Antibody recognition of Escherichia coli YbcJ

The only tryptophan of YbcJ, a putative RNA-binding protein from Escherichia coli, lies in a loop between two helices, with a glutamate close by on either side. This loop and its surroundings were the site for a designed antibody Fv.

Target sequence: MATFSLGKHPHVELCDLLKLEGWSESGAQAKIAIAEGQVKVDGAVETRKRCKIVAGQTVSFAGHSVQVVA

Starting design: VH: EVQLVQSGAEVKKPGSSVKVSCKASGGIFSNFDFSWVRQAPGQGLEWMGVIILRYDRTNYAQKFQGRVTITADESTSTAYMELSSLRSEDTAVYYCARSGEDSDSLYGIAYWGQGTLVTVSS VL: NFMLTQPHSVSESPGKTVTISCTRSSGDMGRSYVQWYQQRPGSAPTTVIYDKSKRLSGVPDRFSGSIDSSSNSASLTISGLKTEDEADYYCQSVDRSLKEGVFGGGTKLTVL

Folding the sequences together gives this model.
């Protein structure tokens, strides 16, 4: 499974993760995808655009997935 | 005001490495992305890679994977690009570039350094 | 992955309008953010257009960016052409699967 490192931050916002992984081409497009229920966090649909994602969580969208790590 | 000031020109032998610095001012250093772009004499712009400081991430163009390392030092507000195993075709001007404050695009560039000429000759 | 293709050169007279195209070989340009950079001879590039059509602060409003989905291309349009606009122009987008920036080959604009 691919990983997303938080670096020195305690979390990443869900919309930023989608953009940084290249799963969406902009923050605005990421927010639309989340609001429309296309994104899952730990297997459950998440619609909060700026949901804080922490180490140990898994995010999936459009056939892609990453585990968030410290 | 935003300034990106790069280290001076270098002459290198094939097989060696070069490390170019880029000292940034204007804004909070760790909030921005820093891209490295090179331009061989008479040629176009070539994207090398990016460091995304907010999340401690780097991405490299496949062409340079394994030869390029992009780093940063927050205490000195300086980004670095190191290219190893130099060949004559690596002779180019190397630019650092910084993201804008309000851009929504991935890897967009708003500000450019002055460039650093690296000449690789035997 | 994909390529961005620009004409090698374009020319036009002062006061006229020129359009520089940037055509994407695969994928959808209509869903892409495109940046445009200007490079005068002997100088570092500067940013003209970001996020498709936004001008960087200080760029004259005679510079504009647009997307044409039918031709899968982006365009930089310069109206009221001035001799100082003579430069190389590069478009840039992103290959999201490779997480790489992609530049077009550049267009030399000559103002005659």
């Amino acid at each position: 499974m691919a990983t997303f490192s938080l670096g020195k931050h305690p979390h990443v916002e869900l919309c930023d993760l989608l953009k940084l992984e290249g799963w969406s081409e902009s923050g605005a497009q990421a927010k639309i995808a989340i609001a429309e229920g296309q994104v899952k966090v730990d297997g459950a649909v998440e619609t909060r655009k700026r949901c804080k994602i922490v180490a140990g969580q898994t995010v999936s969208f459009a056939g892609h997935s990453v585990q968030v790590v410290a | 005001e935003v300034q990106l000031v790069q280290s001076g020109a270098e002459v290198k032998k094939p097989g060696s490495s070069v490390k170019v610095s880029c000292k940034a001012s204007g804004g909070i250093f760790s909030n921005f992305d820093f891209s490295w772009v090179r331009q061989a004499p008479g040629q176009g712009l070539e994207w090398m890679g990016v460091i995304i400081l907010r999340y401690d991430r780097t991405n490299y163009a496949q062409k340079f994977q394994g030869r390029v390392t992009i780093t940063a030092d927050e205490s000195t507000s300086t980004a670095y690009m190191e290219l190893s195993s130099l060949r004559s075709e690596d002779t180019a001007v190397y630019y650092c570039a910084r993201s804008g404050e309000d851009s929504d695009s991935l890897y967009g560039i708003a500000y450019w350094g002055q460039g650093t000429l690296v000449t690789v000759s035997s | 992955n994909f390529m961005l293709t620009q004409p090698h050169s374009v020319s036009e007279s002062p006061g006229k309008t020129v359009t520089i195209s940037c055509t994407r070989s695969s994928g959808d340009m209509g869903r892409s953010y495109v940046q445009w950079y200007q490079q005068r001879p002997g100088s570092a590039p500067t940013t003209v257009i970001y996020d498709k059509s936004k001008r960087l602060s200080g760029v004259p409003d005679r510079f504009s960016g647009s997307i044409d989905s039918s031709s899968n291309s982006a365009s930089l349009t310069i109206s009221g052409l001035k001799t100082e606009d003579e430069a190389d122009y590069y478009c840039q987008s992103v290959d999201r699967s490779l997480k790489e920036g992609v530049f077009g080959g550049g267009t030399k604009l000559t103002v005659l």

All structures and outcomes here were computed, so the effects on binding are plausible estimates and were never measured. Binder residues are marked HC (heavy chain) or LC (light chain), unmarked residues belong to the target, and numbering is sequential along each chain. Each mutant was made from and compared with the working design, the best so far, and its edits were kept only where stated.

Mutant 1. Y to W at HC position 55, in CDR-H2, was predicted to be harmless. Tyrosine had rested against V12 and L20 and hydrogen-bonded to D16. The larger indole also reached F4 and H9 but gave up that bond, and salt bridges to K8 and E21 disappeared elsewhere. Wider packing may have offset the polar losses.

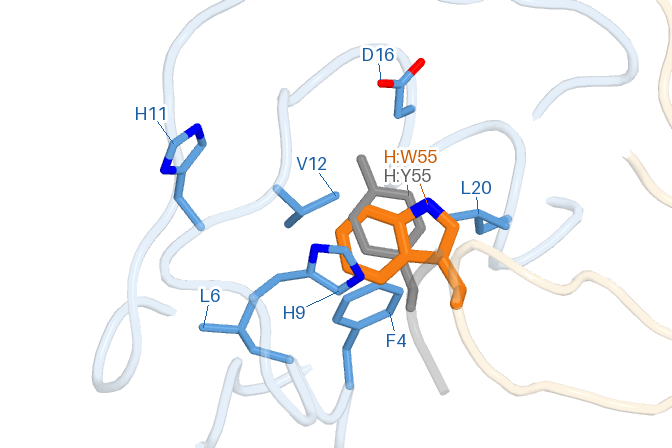
Y to W at HC position 55 near F4, H9, V12, D16 and L20, with the old side chain gray, the new one orange and target residues blue. Here and below, any dashes link polar atoms that lie close in one sampled model; the text follows the consensus of the predictions, so the two can differ.

Mutant 2. I to T at HC position 28, R to K at HC position 57 and R to K at LC position 31 together came out ahead and entered the working design. HC K57, in CDR-H2, stayed against F4 and exchanged arginine's salt bridge with E21 for a hydrogen bond to the S5 backbone. The other two positions had little or no target contact, but no edit could be credited alone.

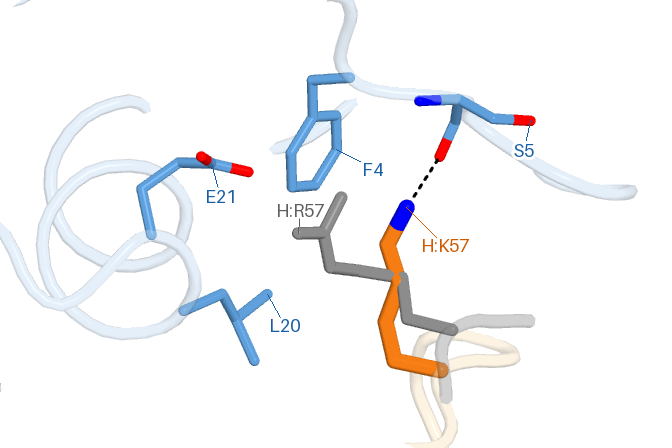
R to K at HC position 57, with F4, S5, L20 and E21.

Mutant 3. R to Q at HC position 54, in CDR-H2, left the prediction essentially unchanged. Both residues bonded to H9 through their own backbone, which presumably made the arginine side chain dispensable.

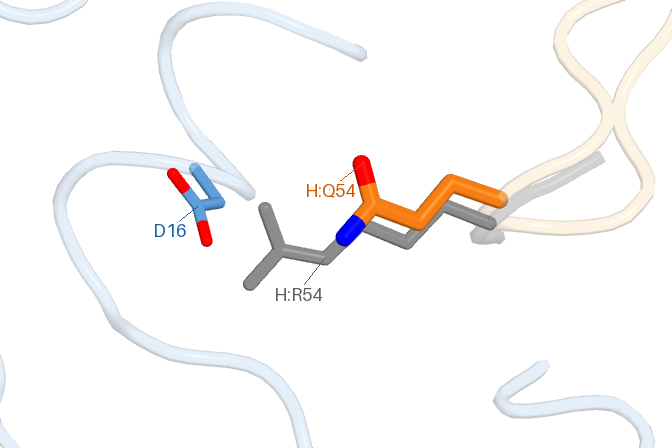
R to Q at HC position 54, beside D16.

Mutant 4. R to K at HC position 54 gave a slight predicted gain and was kept. The backbone bond to H9 gave way to a salt bridge with D16, and neighbouring HC Y55 gained a hydrogen bond to the E13 backbone. The shorter lysine apparently placed its charge better against this acidic patch.

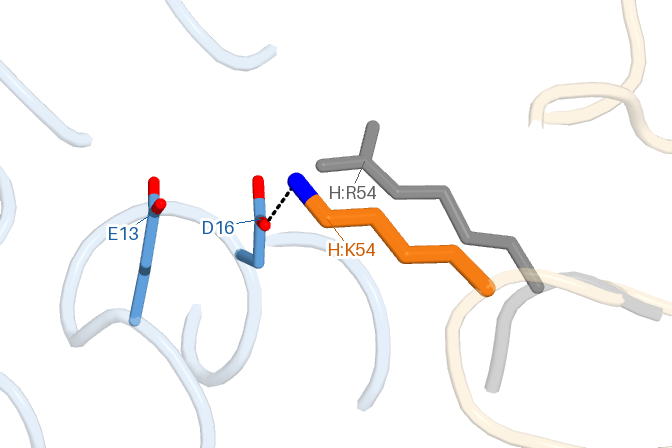
R to K at HC position 54, with E13 and D16.

Mutant 5. S to V at HC position 105 with R to H at LC position 96 was predicted to be harmful. The CDR-H3 serine had only grazed K19, and valine found no lasting contact. The CDR-L3 arginine had bonded to the backbones of G22 and W23 and paired with the charge of E25, whereas the shorter, largely neutral histidine reached only E25. That shrinkage was a likely cause, although HC D104 also lost contacts with K19 and S26.

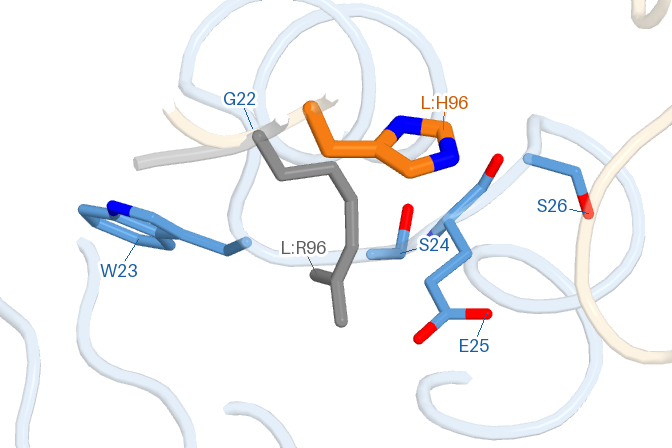
R to H at LC position 96, along the target loop from G22 to S26.

Mutant 6. Y to D at LC position 33, in CDR-L1, came out slightly behind. The ring had lain against S26, while aspartate scarcely reached E25 or S26, and HC D104 lost hydrogen bonds to S26 and G27. Reduced packing and a negative charge near E25 may both have counted.

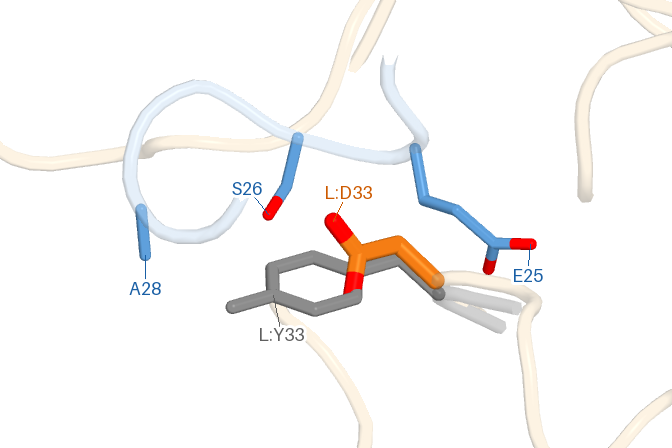
Y to D at LC position 33, with E25, S26 and A28.

Mutant 7. K to R at HC position 54, G to S at HC position 100 and E to Q at LC position 100 were jointly neutral in the prediction. Arginine returned to the H9 backbone-mediated contact it had made before and gave up the D16 bridge, while neither position 100 engaged the target. This was consistent with lysine's advantage being small.

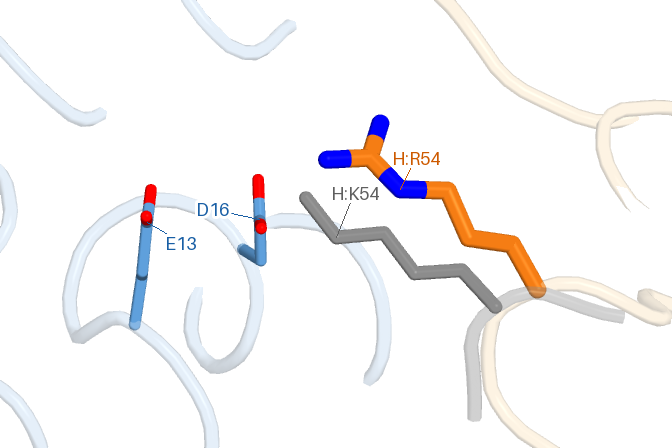
K to R at HC position 54, with E13 and D16.

Mutant 8. Three HC edits, T to A at position 58, G to S at position 100 and G to A at position 108, were predicted to be harmless. None of these residues held a steady target contact before or after, and contacts gained elsewhere brought no net benefit.

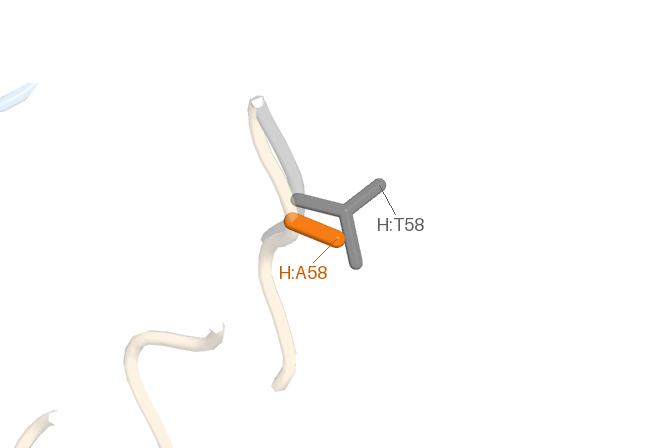
T to A at HC position 58, with no target residue near enough to draw.

Mutant 9. K to L at HC position 57, K to N at LC position 31 and S to N at LC position 32 came out level with the working design. Leucine settled against L20 in place of lysine's contacts with F4 and S5. LC N31 still only brushed E25, while the backbone of LC N32 bonded to it. LC R96 shifted its bonds from G22 and W23 to S24, and these exchanges seemingly balanced.

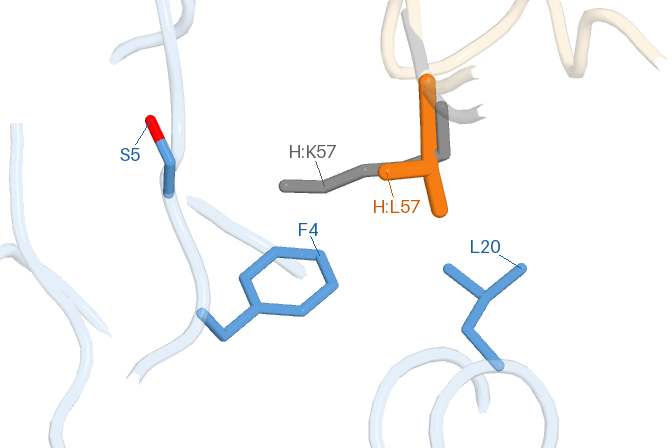
K to L at HC position 57, with F4, S5 and L20.

Mutant 10. K to F at HC position 57 was a predicted loss. The ring touched F4 and L20 but could not bond to S5. Leucine had also lacked that bond, in a mutant with no net penalty, so the ring's bulk may have mattered more: HC Y55 lost its bond to E13, and HC D104 its hold on S26.

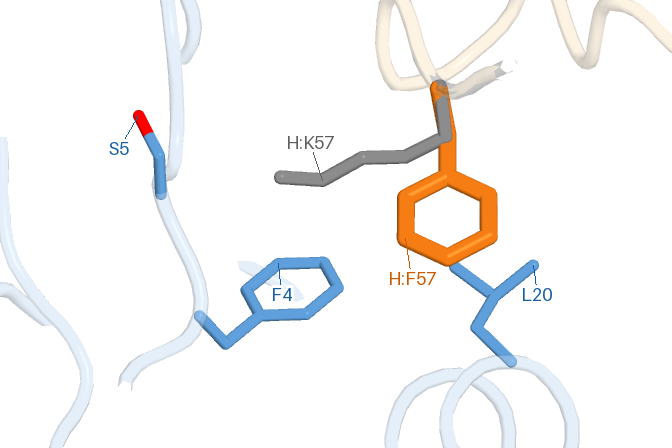
K to F at HC position 57, with F4, S5 and L20.

Mutant 11. Y to L at HC position 55, D to W at HC position 104 and S to Y at LC position 32 came out far behind. Leucine preserved nonpolar packing but lost the bonds to E13 and D16. In CDR-H3, aspartate had bonded to the backbones of G27 and A28, at the start of a helix, where exposed amides suit a carboxylate. Tryptophan lay against D16, K19 and G27 and bonded only through its backbone. LC Y32 gained a backbone bond to E25, so the HC edits were the likelier causes, in unknown shares.

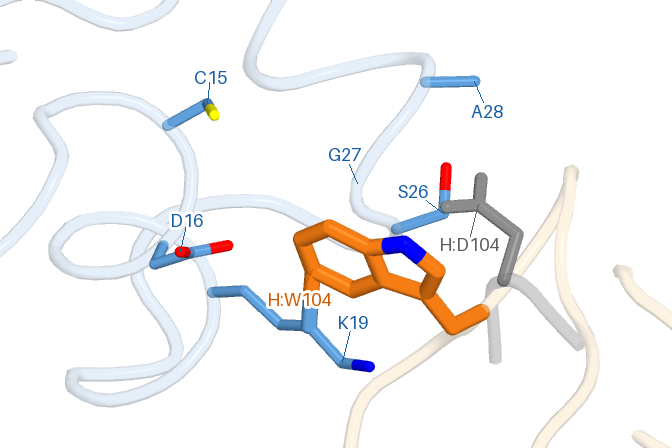
D to W at HC position 104, with D16, K19, S26, G27 and A28.

Mutant 12. D to Q at HC position 104 was predicted to be slightly harmful. Glutamine kept a bond to A28 but held G27 only backbone to backbone, and the bonds to K19 and S26 were lost. The longer, neutral side chain probably capped the helix less well.

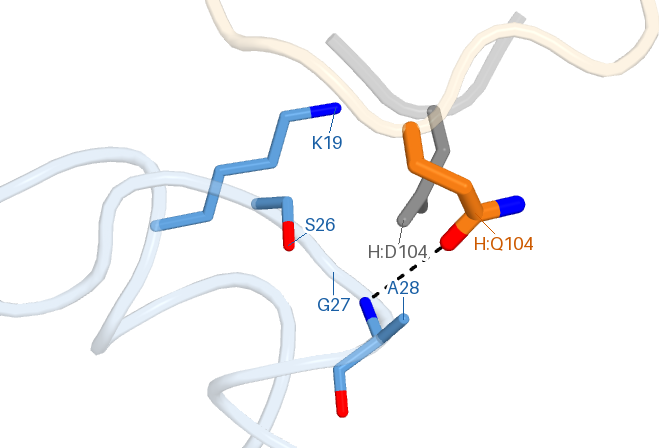
D to Q at HC position 104, with K19, S26, G27 and A28.

Mutant 13. Y to A at HC position 55 with R to Y at LC position 96 produced a large predicted loss. The complex could not be modelled reliably, so the new contacts were unknown. Removing both the ring beside V12, D16 and L20 and the arginine on the tryptophan loop plausibly released two anchors at once.

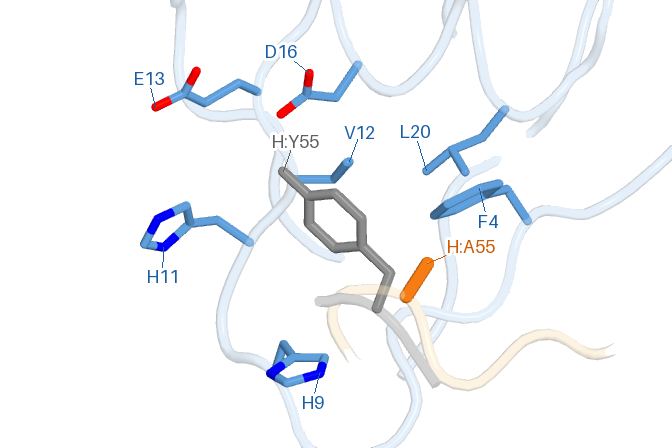
Y to A at HC position 55, with V12, E13, D16 and L20.

Mutant 14. I to Q at HC position 52 with Y to L at LC position 33 was predicted to be helpful, and both edits were kept. Glutamine, in CDR-H2, leaned on L20 as isoleucine had. Where tyrosine had touched S26, leucine lay against E25 and bonded to it through its own backbone. HC L106 also gained a backbone bond to E25, HC D56 bonded to H9, and HC K57 reached L20. A better overall fit, attributable to neither edit alone, apparently outweighed the lost bond between HC D104 and S26.

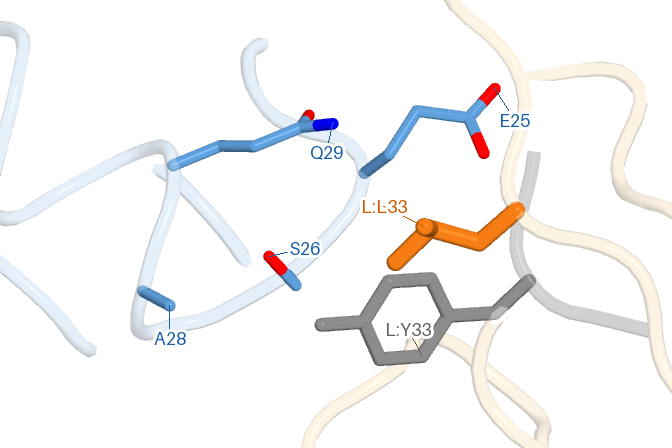
Y to L at LC position 33, with E25, S26, A28 and Q29.

Mutant 15. F to Y at HC position 34, T to I at HC position 58 and V to A at LC position 94 made no appreciable predicted difference. The HC positions had no steady target contact, and the LC residue only skimmed E25 in either form.

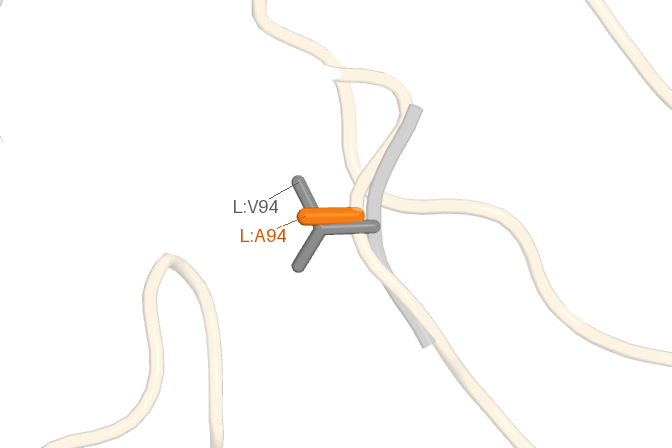
V to A at LC position 94, with no target residue near enough to draw.

The best design was mutant 14, which came out far ahead of the start and had a confidently predicted interface. It carried HC T28, HC Q52, HC K54, HC K57, LC K31 and LC L33.

Final design: VH: EVQLVQSGAEVKKPGSSVKVSCKASGGTFSNFDFSWVRQAPGQGLEWMGVIQLKYDKTNYAQKFQGRVTITADESTSTAYMELSSLRSEDTAVYYCARSGEDSDSLYGIAYWGQGTLVTVSS VL: NFMLTQPHSVSESPGKTVTISCTRSSGDMGKSLVQWYQQRPGSAPTTVIYDKSKRLSGVPDRFSGSIDSSSNSASLTISGLKTEDEADYYCQSVDRSLKEGVFGGGTKLTVL

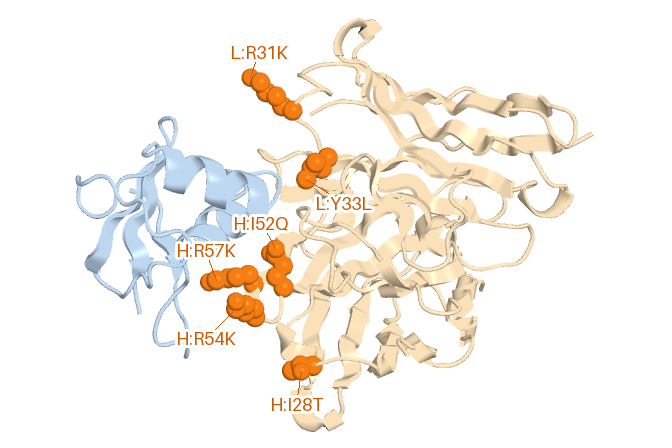
The final complex, with the target pale blue, the binder pale orange and side chains that differ from the start as orange spheres.

The predictions favored three apparent anchors. HC Y55 supplied a ring for V12 and L20 with hydrogen bonds to E13 and D16, although tryptophan was tolerated. HC D104 offered a short carboxylate to the backbones of G27 and A28. LC R96 laid a long, positive side chain along G22, W23 and E25, while LC K99 paired with E21. Around them, the favored design had lysines at HC positions 54 and 57, and LC L33 together with HC Q52. The predictions argued against phenylalanine at HC position 57 and, more mildly, aspartate at LC position 33 or glutamine at HC position 104. The largest predicted losses came from replacing two anchors together.